The target, a RecB-family nuclease-like protein from Desulfurococcaceae: MYIALYSPSSIQKLMDFVKTVYVLDGLVPVVIKPIGAAAQIGVPEAHKVAIKQGKPLIVLPEVSDLRSVLGCERVFYIDESGVEAQLPEIVNTGGRVAILLGSGDQEPSRREVEGLEAVWPSNVPRGLPVTALTGVLVYEFYRRTVKP

The starting binder, a 126-residue nanobody: QVQLVESGGGLVQAGDSLRLSCAASGRTFSYYAMGWFRQALGKEREFVAVIAQAGSITYYTDSVKGRFTISRDNAKNTVYLQMNSLKPEDTAVYYCARLPLLNRTGMTSPNGYDYWGQGTQVTVSS

Computed backbone of the complex, before any changes:
């Protein structure tokens, strides 16, 4: 499963996102359209972390590349006005799936997210910064994969 | 422009079933979540159900959970509301509506929807 961050401009936000996704095996961080210091400094630093941990990091120029390059059959856009969904409904969809998050620095345009499934995770408060929202999503995957 | 046309309303008795349909115009139907709202006489329009773009993710108001099922057929540009075990309190005009992307108002507010049908009357007698 891919977790994609849209257009980060902050080094710290990008690094926190990548490290958070790496907490679990089977999740692949994707960075779409990084800009400014995130692109010039953050992406190289995130690649060093990826190499050290032996884990993949993907950088893409366009939201549409989630389908055209990665072959994702479904892309969930996490949006506060989206249809409320249980996290298991997203995670257990089957097939090649991506979850797209706006960075809070830049949000994808209407045109970039047309045709994506706009959803919001049930029982999660609106207004969370993207780094906290990433942690909530990763925790739900953790909770489902950890057995007593 | 998108046009939405509801059909399938009518007069039924409590416990009966009805299936509402909403036909949408245009080539972008599958790009948007679709919702059903209802408005009883003298009341505000209230949320009933919504369905995401692929048709597998749905959300319902509590009073209809387990009785109503929203579905869609993207090949036919149509959204449906199967209403089972109807009650007199389900009596209302039922509206189908389109949920635009990047709307910050939320999926359960009428103000969050950009296109509306004309409505179809459902009357449930006791």

The site spans target strands carrying F76, Y77, V83 and E117, and a neighbouring helix and loop carrying R110, V113 and E114. The nanobody's CDR2 loop lies mostly along the strands, CDR1 meets the area around target E114, and CDR3 reaches both parts. Numbering runs sequentially along each chain, without an antibody scheme.

All structures and binding outcomes here are computed, not measured in the lab. Each candidate is compared with its parent sequence, the best design so far.

## Candidate 1: Y31 and N103

What do Y to F at position 31 and N to S at position 103 do to binding? Nothing notable is predicted, so the parent sequence stays. F31 rests against target E114 and G115 as tyrosine does, suggesting the hydroxyl is dispensable. Position 103 hydrogen-bonds to target S81 through its backbone, which serine can do too.

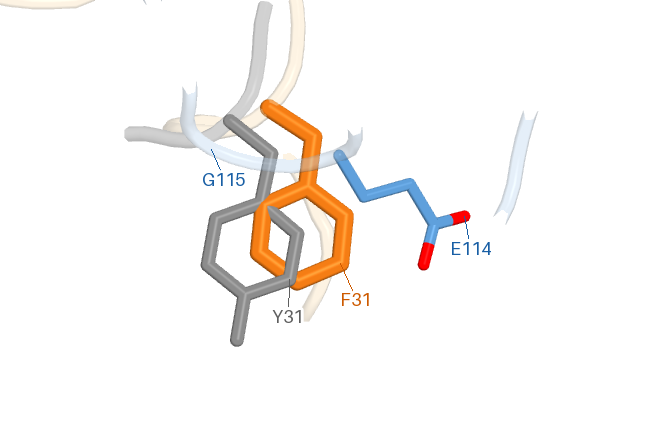
Y to F at position 31, with the old side chain gray, the new one orange, and target E114 and G115 blue. Only one of the repeated predictions is pictured each time, with dashes for its possible hydrogen bonds; the text goes by what most predictions agree on, which may be fewer bonds.

## Candidate 2: I57

How does I to F at position 57 rate as a change? Very harmful, the prediction says. I57 in CDR2 sits against target F76 and A85, while the variant has no reliable placement on the target. A rigid ring may be too bulky for this spot.

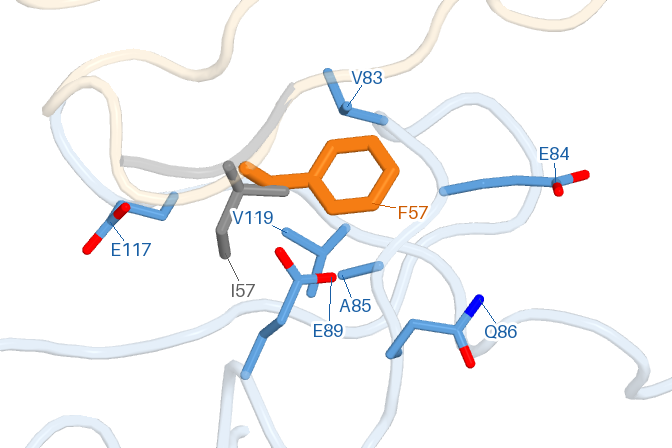
I to F at position 57, overlaid on the parent's pose near target V83, A85 and V119.

## Candidate 3: L102

Suppose we introduce L to F at position 102: what happens to binding? Predicted binding increases, and the change carries forward. Like leucine, the ring nestles among target Y77, S109, R110 and V113, and the residue's backbone gains a hydrogen bond to target S81. The larger side chain may fill this partly hydrophobic patch better in the current loop.

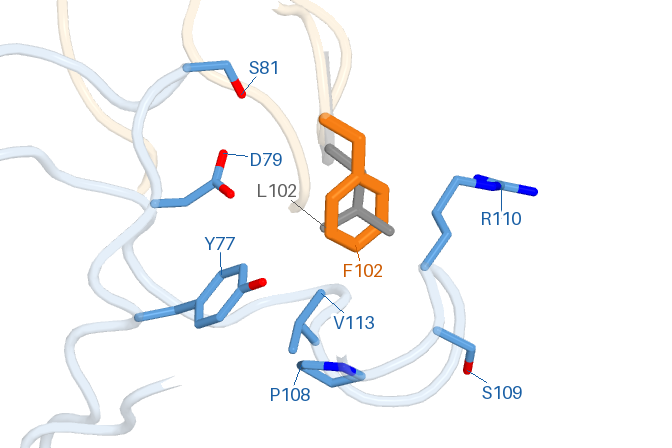
L to F at position 102, among target Y77, S109, R110 and V113.

## Candidate 4: A54 and T105

What do A to G at position 54 and T to Y at position 105 do? They strengthen modelled binding, and both join the parent sequence. A54 leans on target E117, whereas glycine only grazes it, and binder Q53 gains contact with target L116. Position 105 has no lasting target contact either way. Glycine may let CDR2 settle closer, but the two effects cannot be separated.

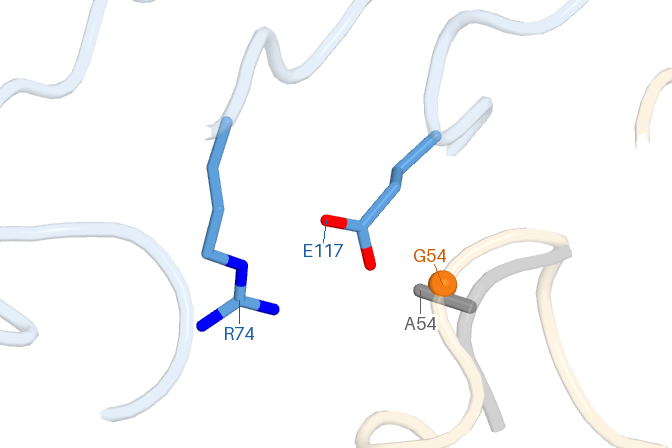
A to G at position 54, beside target R74 and E117.

## Candidate 5: P100 and M107

How do P to A at position 100 and M to H at position 107 rate? Neutral, by prediction, and the parent sequence stands. Histidine takes over methionine's contacts with target V83 and E84, while position 100 stays mostly clear of the target. Binder Q53 loses its packing against target L116, and binder F102 its backbone bond to target S81, at no evident net cost.

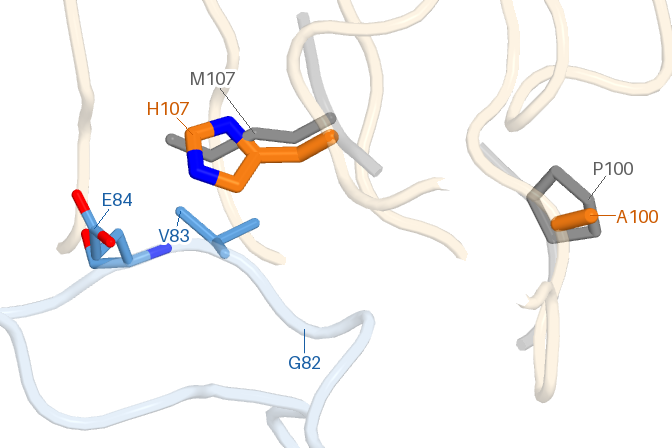
M to H at position 107 and P to A at position 100, with target G82, V83 and E84.

## Candidate 6: F102

If we make F to A at position 102, what happens? Predicted binding decreases. The backbone bond to target S81 survives, but the ring's contacts with target Y77, D79, S109, R110 and V113 all vanish. A methyl group appears too small to cover this patch.

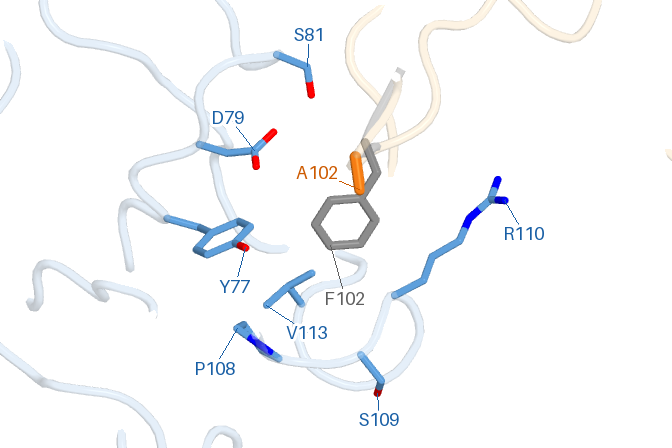
F to A at position 102, with target Y77, D79, R110 and V113.

## Candidate 7: G54

What does G to N at position 54 do to binding? It weakens it in the model. Asparagine presses on and hydrogen-bonds to target E117, which glycine hardly reaches, and binder S56, P100 and F102 gain hydrogen bonds too. However, binder Q53 loses packing against target L116, and binder I57 against target A85 and E89. Surface hydrogen bonds compete with water and may not repay that lost fit.

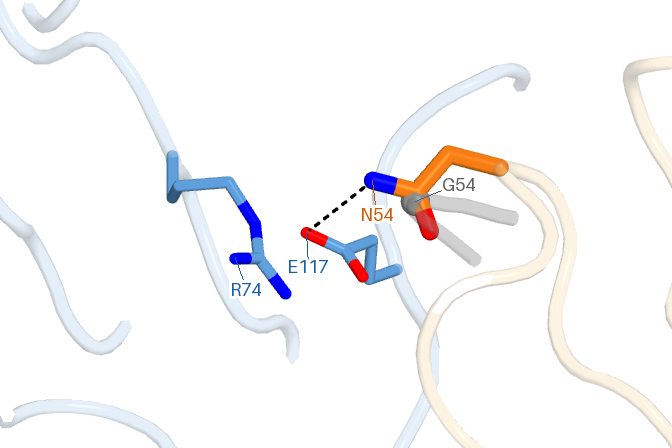
G to N at position 54, next to target R74 and E117.

## Candidate 8: P100 and N103

How should we rate P to A at position 100 with N to S at position 103? Beneficial, according to the prediction, and both carry forward. A100 now brushes target S81, as position 103 does before and after. Binder Y32 gains packing against target E114, while binder I57 loses target E89 and V119, and binder F102 its bond to target S81. These contacts don't clearly explain the gain, and each change has already appeared in a neutral pair.

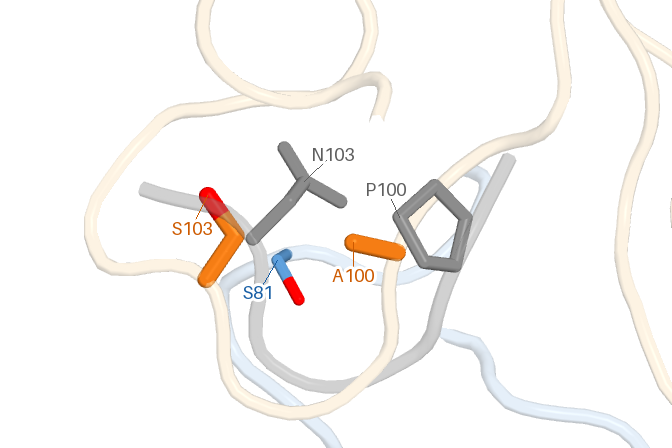
N to S at position 103 and P to A at position 100, with target S81.

## Candidate 9: G54 and L101

Say we introduce G to E at position 54 and L to K at position 101: what happens? Predicted binding falls sharply, with no dependable pose. In the parent sequence, G54's backbone bonds to target E117 and L101 rests on target E114. Glutamate may be repelled by target E117, and lysine by nearby target R110; either could be responsible.

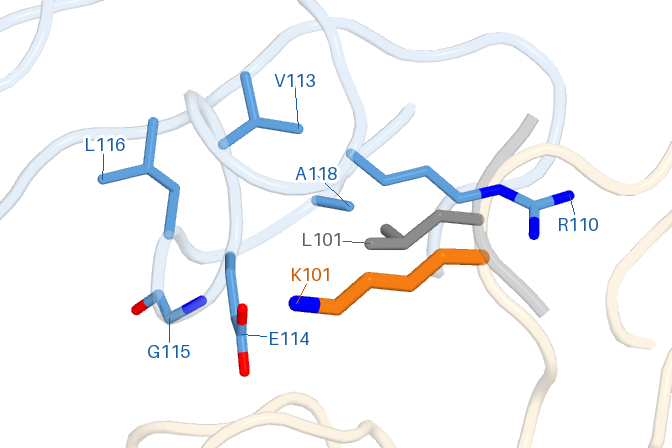
L to K at position 101, near target R110, V113 and E114.

## Candidate 10: Q53 and S56

What do Q to E at position 53 and S to W at position 56 do? They greatly weaken modelled binding, leaving the binder's placement uncertain. Q53 hydrogen-bonds to the backbone of target L116 and A118, and S56 to target R74. Glutamate lacks glutamine's hydrogen-bond donor and tryptophan is far larger than serine, so both are plausible culprits.

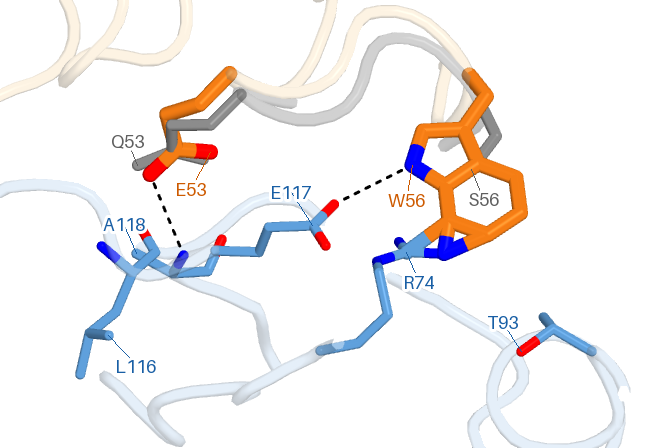
Q to E at position 53 and S to W at position 56, with target R74, L116, E117 and A118.

## Candidate 11: I51

How does I to S at position 51 rate? Severely harmful in the model, with no convincing complex. I51 only skims target V83, so direct contact explains little. This position usually faces a nanobody's core, and serine may undermine the support beneath CDR2.

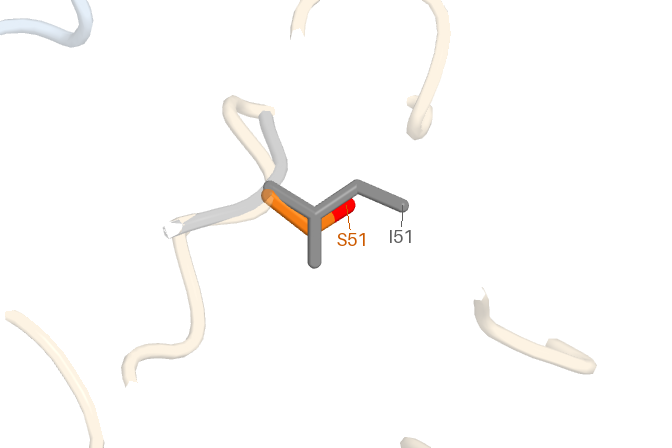
I to S at position 51, overlaid on the parent's pose, with no target residue close enough to draw.

## Candidate 12: M107

What happens if we introduce M to Q at position 107? Computed binding decreases. Glutamine keeps the contacts with target V83 and E84 and adds a hydrogen bond to the latter's backbone. A polar amide may nonetheless be a poorer neighbour for valine than methionine is.

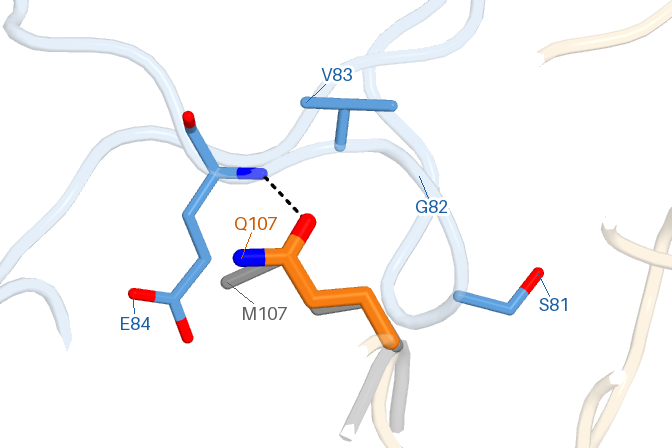
M to Q at position 107, beside target V83 and E84.

## Candidate 13: Y32 and M107

What do Y to K at position 32 and M to S at position 107 do? They weaken predicted binding. Lysine loses tyrosine's hydrogen bond and packing with target E114. Serine still touches target V83 but trades packing on target E84 for bonds to the target backbone at G82 and E84. CDR3 gains backbone bonds elsewhere, while binder Q53 lets go of target E117 and A118. Again, new hydrogen bonds seem not to cover the losses.

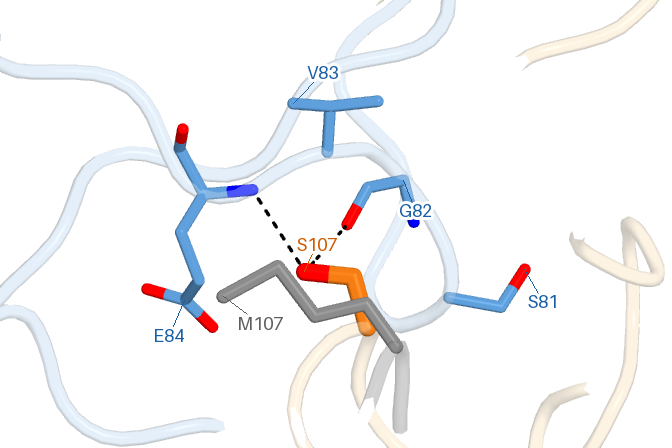
M to S at position 107, with target G82, V83 and E84.

## Candidate 14: Q53 and L101

How do Q to S at position 53 and L to M at position 101 rate? Very harmful, by prediction, and no trustworthy pose emerges. Serine is probably too short for glutamine's bonds to the backbone of target L116 and A118. Replacing the leucine that rests on target E114 may also contribute.

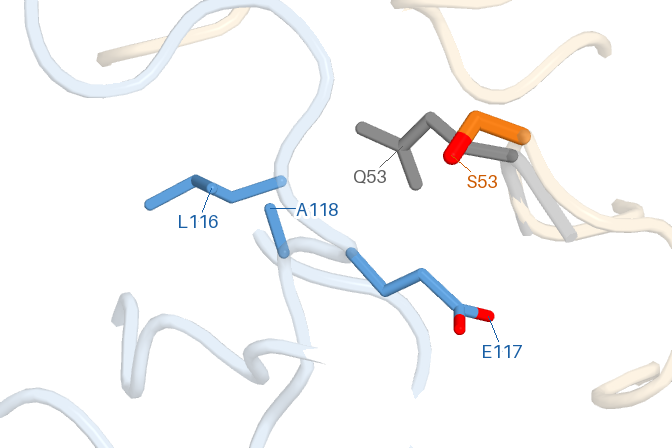
Q to S at position 53, overlaid on the parent's pose beside target L116, E117 and A118.

## Candidate 15: F102

Suppose we make F to L at position 102: what happens? Predicted binding increases, and the original leucine returns to the parent sequence. It touches target Y77, S109, R110 and V113 just as the ring does, and binder L101 gains contact with target R110. This reverses the preference in candidate 3. Positions 54, 100, 103 and 105 have changed since, so the better fit probably depends on the surrounding loops.

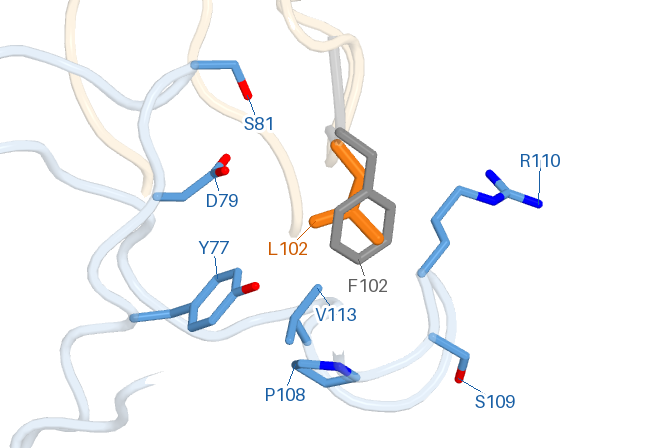
F to L at position 102, among target Y77, S109, R110 and V113.

## Candidate 16: A33 and I57

What do A to V at position 33 and I to P at position 57 do? They weaken modelled binding drastically, with no settled pose. A33 just reaches target V83, and valine may crowd that space. Proline could distort the binder's strand as well as disturb I57's fit against target F76 and A85.

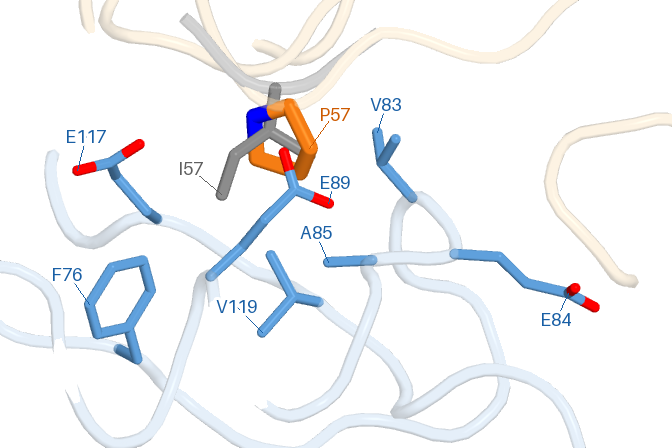
I to P at position 57, overlaid on the parent's pose near target F76 and A85.

## Candidate 17: Y31 and Y32

How does Y to E at both positions 31 and 32 rate? Highly damaging, says the model, which cannot place the binder reliably. In the parent sequence, Y31 covers target E114 and G115, and Y32 hydrogen-bonds to target R110 and E114. The changes remove both rings and put negative charges near target E114, which probably repels them.

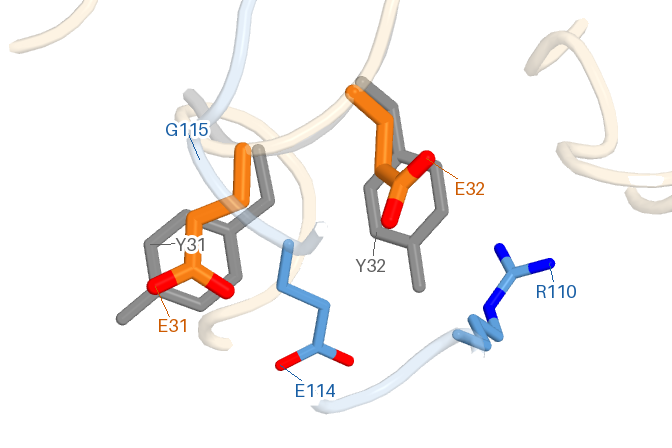
Y to E at positions 31 and 32, facing target R110, E114 and G115.

## Candidate 18: L101 and L102

If we introduce L to P at position 101 and L to Y at position 102, what happens? Predicted binding drops steeply. Proline keeps contact with target R110 but loses target E114. Tyrosine hydrogen-bonds to target S81 and P108 but gives up all of leucine's packing. Binder Y32 and Y59 also lose packing, against target E114 and E84 respectively. Proline may bend the loop, or the hydroxyl may pull the ring off its patch.

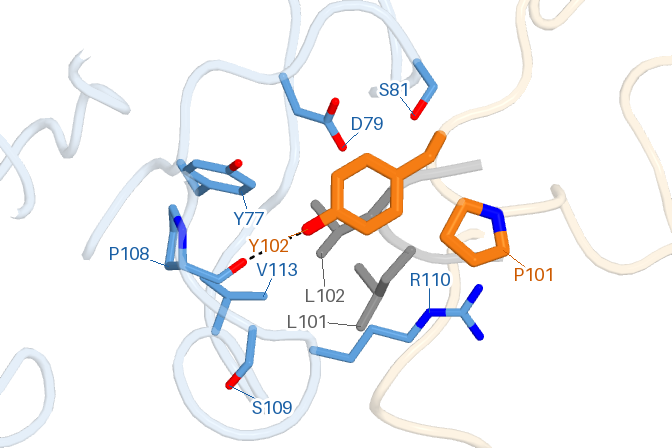
L to Y at position 102 and L to P at position 101, with target Y77, S81, P108 and R110.

## The resulting design

The best design overall is candidate 15: QVQLVESGGGLVQAGDSLRLSCAASGRTFSYYAMGWFRQALGKEREFVAVIAQGGSITYYTDSVKGRFTISRDNAKNTVYLQMNSLKPEDTAVYYCARLALLSRYGMTSPNGYDYWGQGTQVTVSS

It carries A to G at position 54, P to A at position 100, N to S at position 103 and T to Y at position 105. Its predicted binding is far better than the starting binder's, and its interface is modelled with confidence. None of these four residues is a main contact, so any benefit from them is probably indirect.

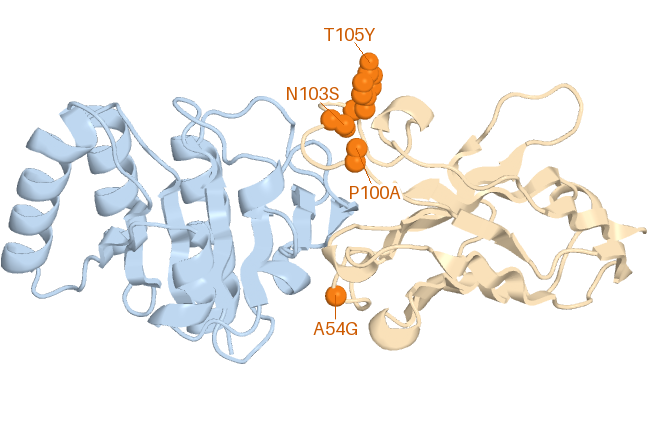
The final complex, with the target pale blue, the binder pale orange and side chains that differ from the start as orange spheres.

## What this target wants

In the binder's CDR1, the predictions favor aromatic rings at 31 and 32 against target E114. In CDR2, they favor glutamine at 53 to reach the target backbone, glycine at 54, serine at 56 beside target R74, and isoleucine at 51 and 57. Binder V50, A52 and Y59 cover target V83 and E84, though no candidate tests them.

In CDR3, they favor leucine at 101 and a sizeable hydrophobic residue at 102 against target Y77 and V113, leucine or phenylalanine depending on context. Methionine suits 107, with histidine tolerated in one pairing. Binder R98 sits near the like-charged target R110, a possible weakness that remains untested.

The predictions argue against a bulky ring at 57, a tiny side chain at 102, serine at 51, and trading close packing for extra hydrogen bonds. Paired changes also warn, less specifically, against proline at 57 or 101, lysine at 32 or 101, and acidic residues facing target E114 and E117.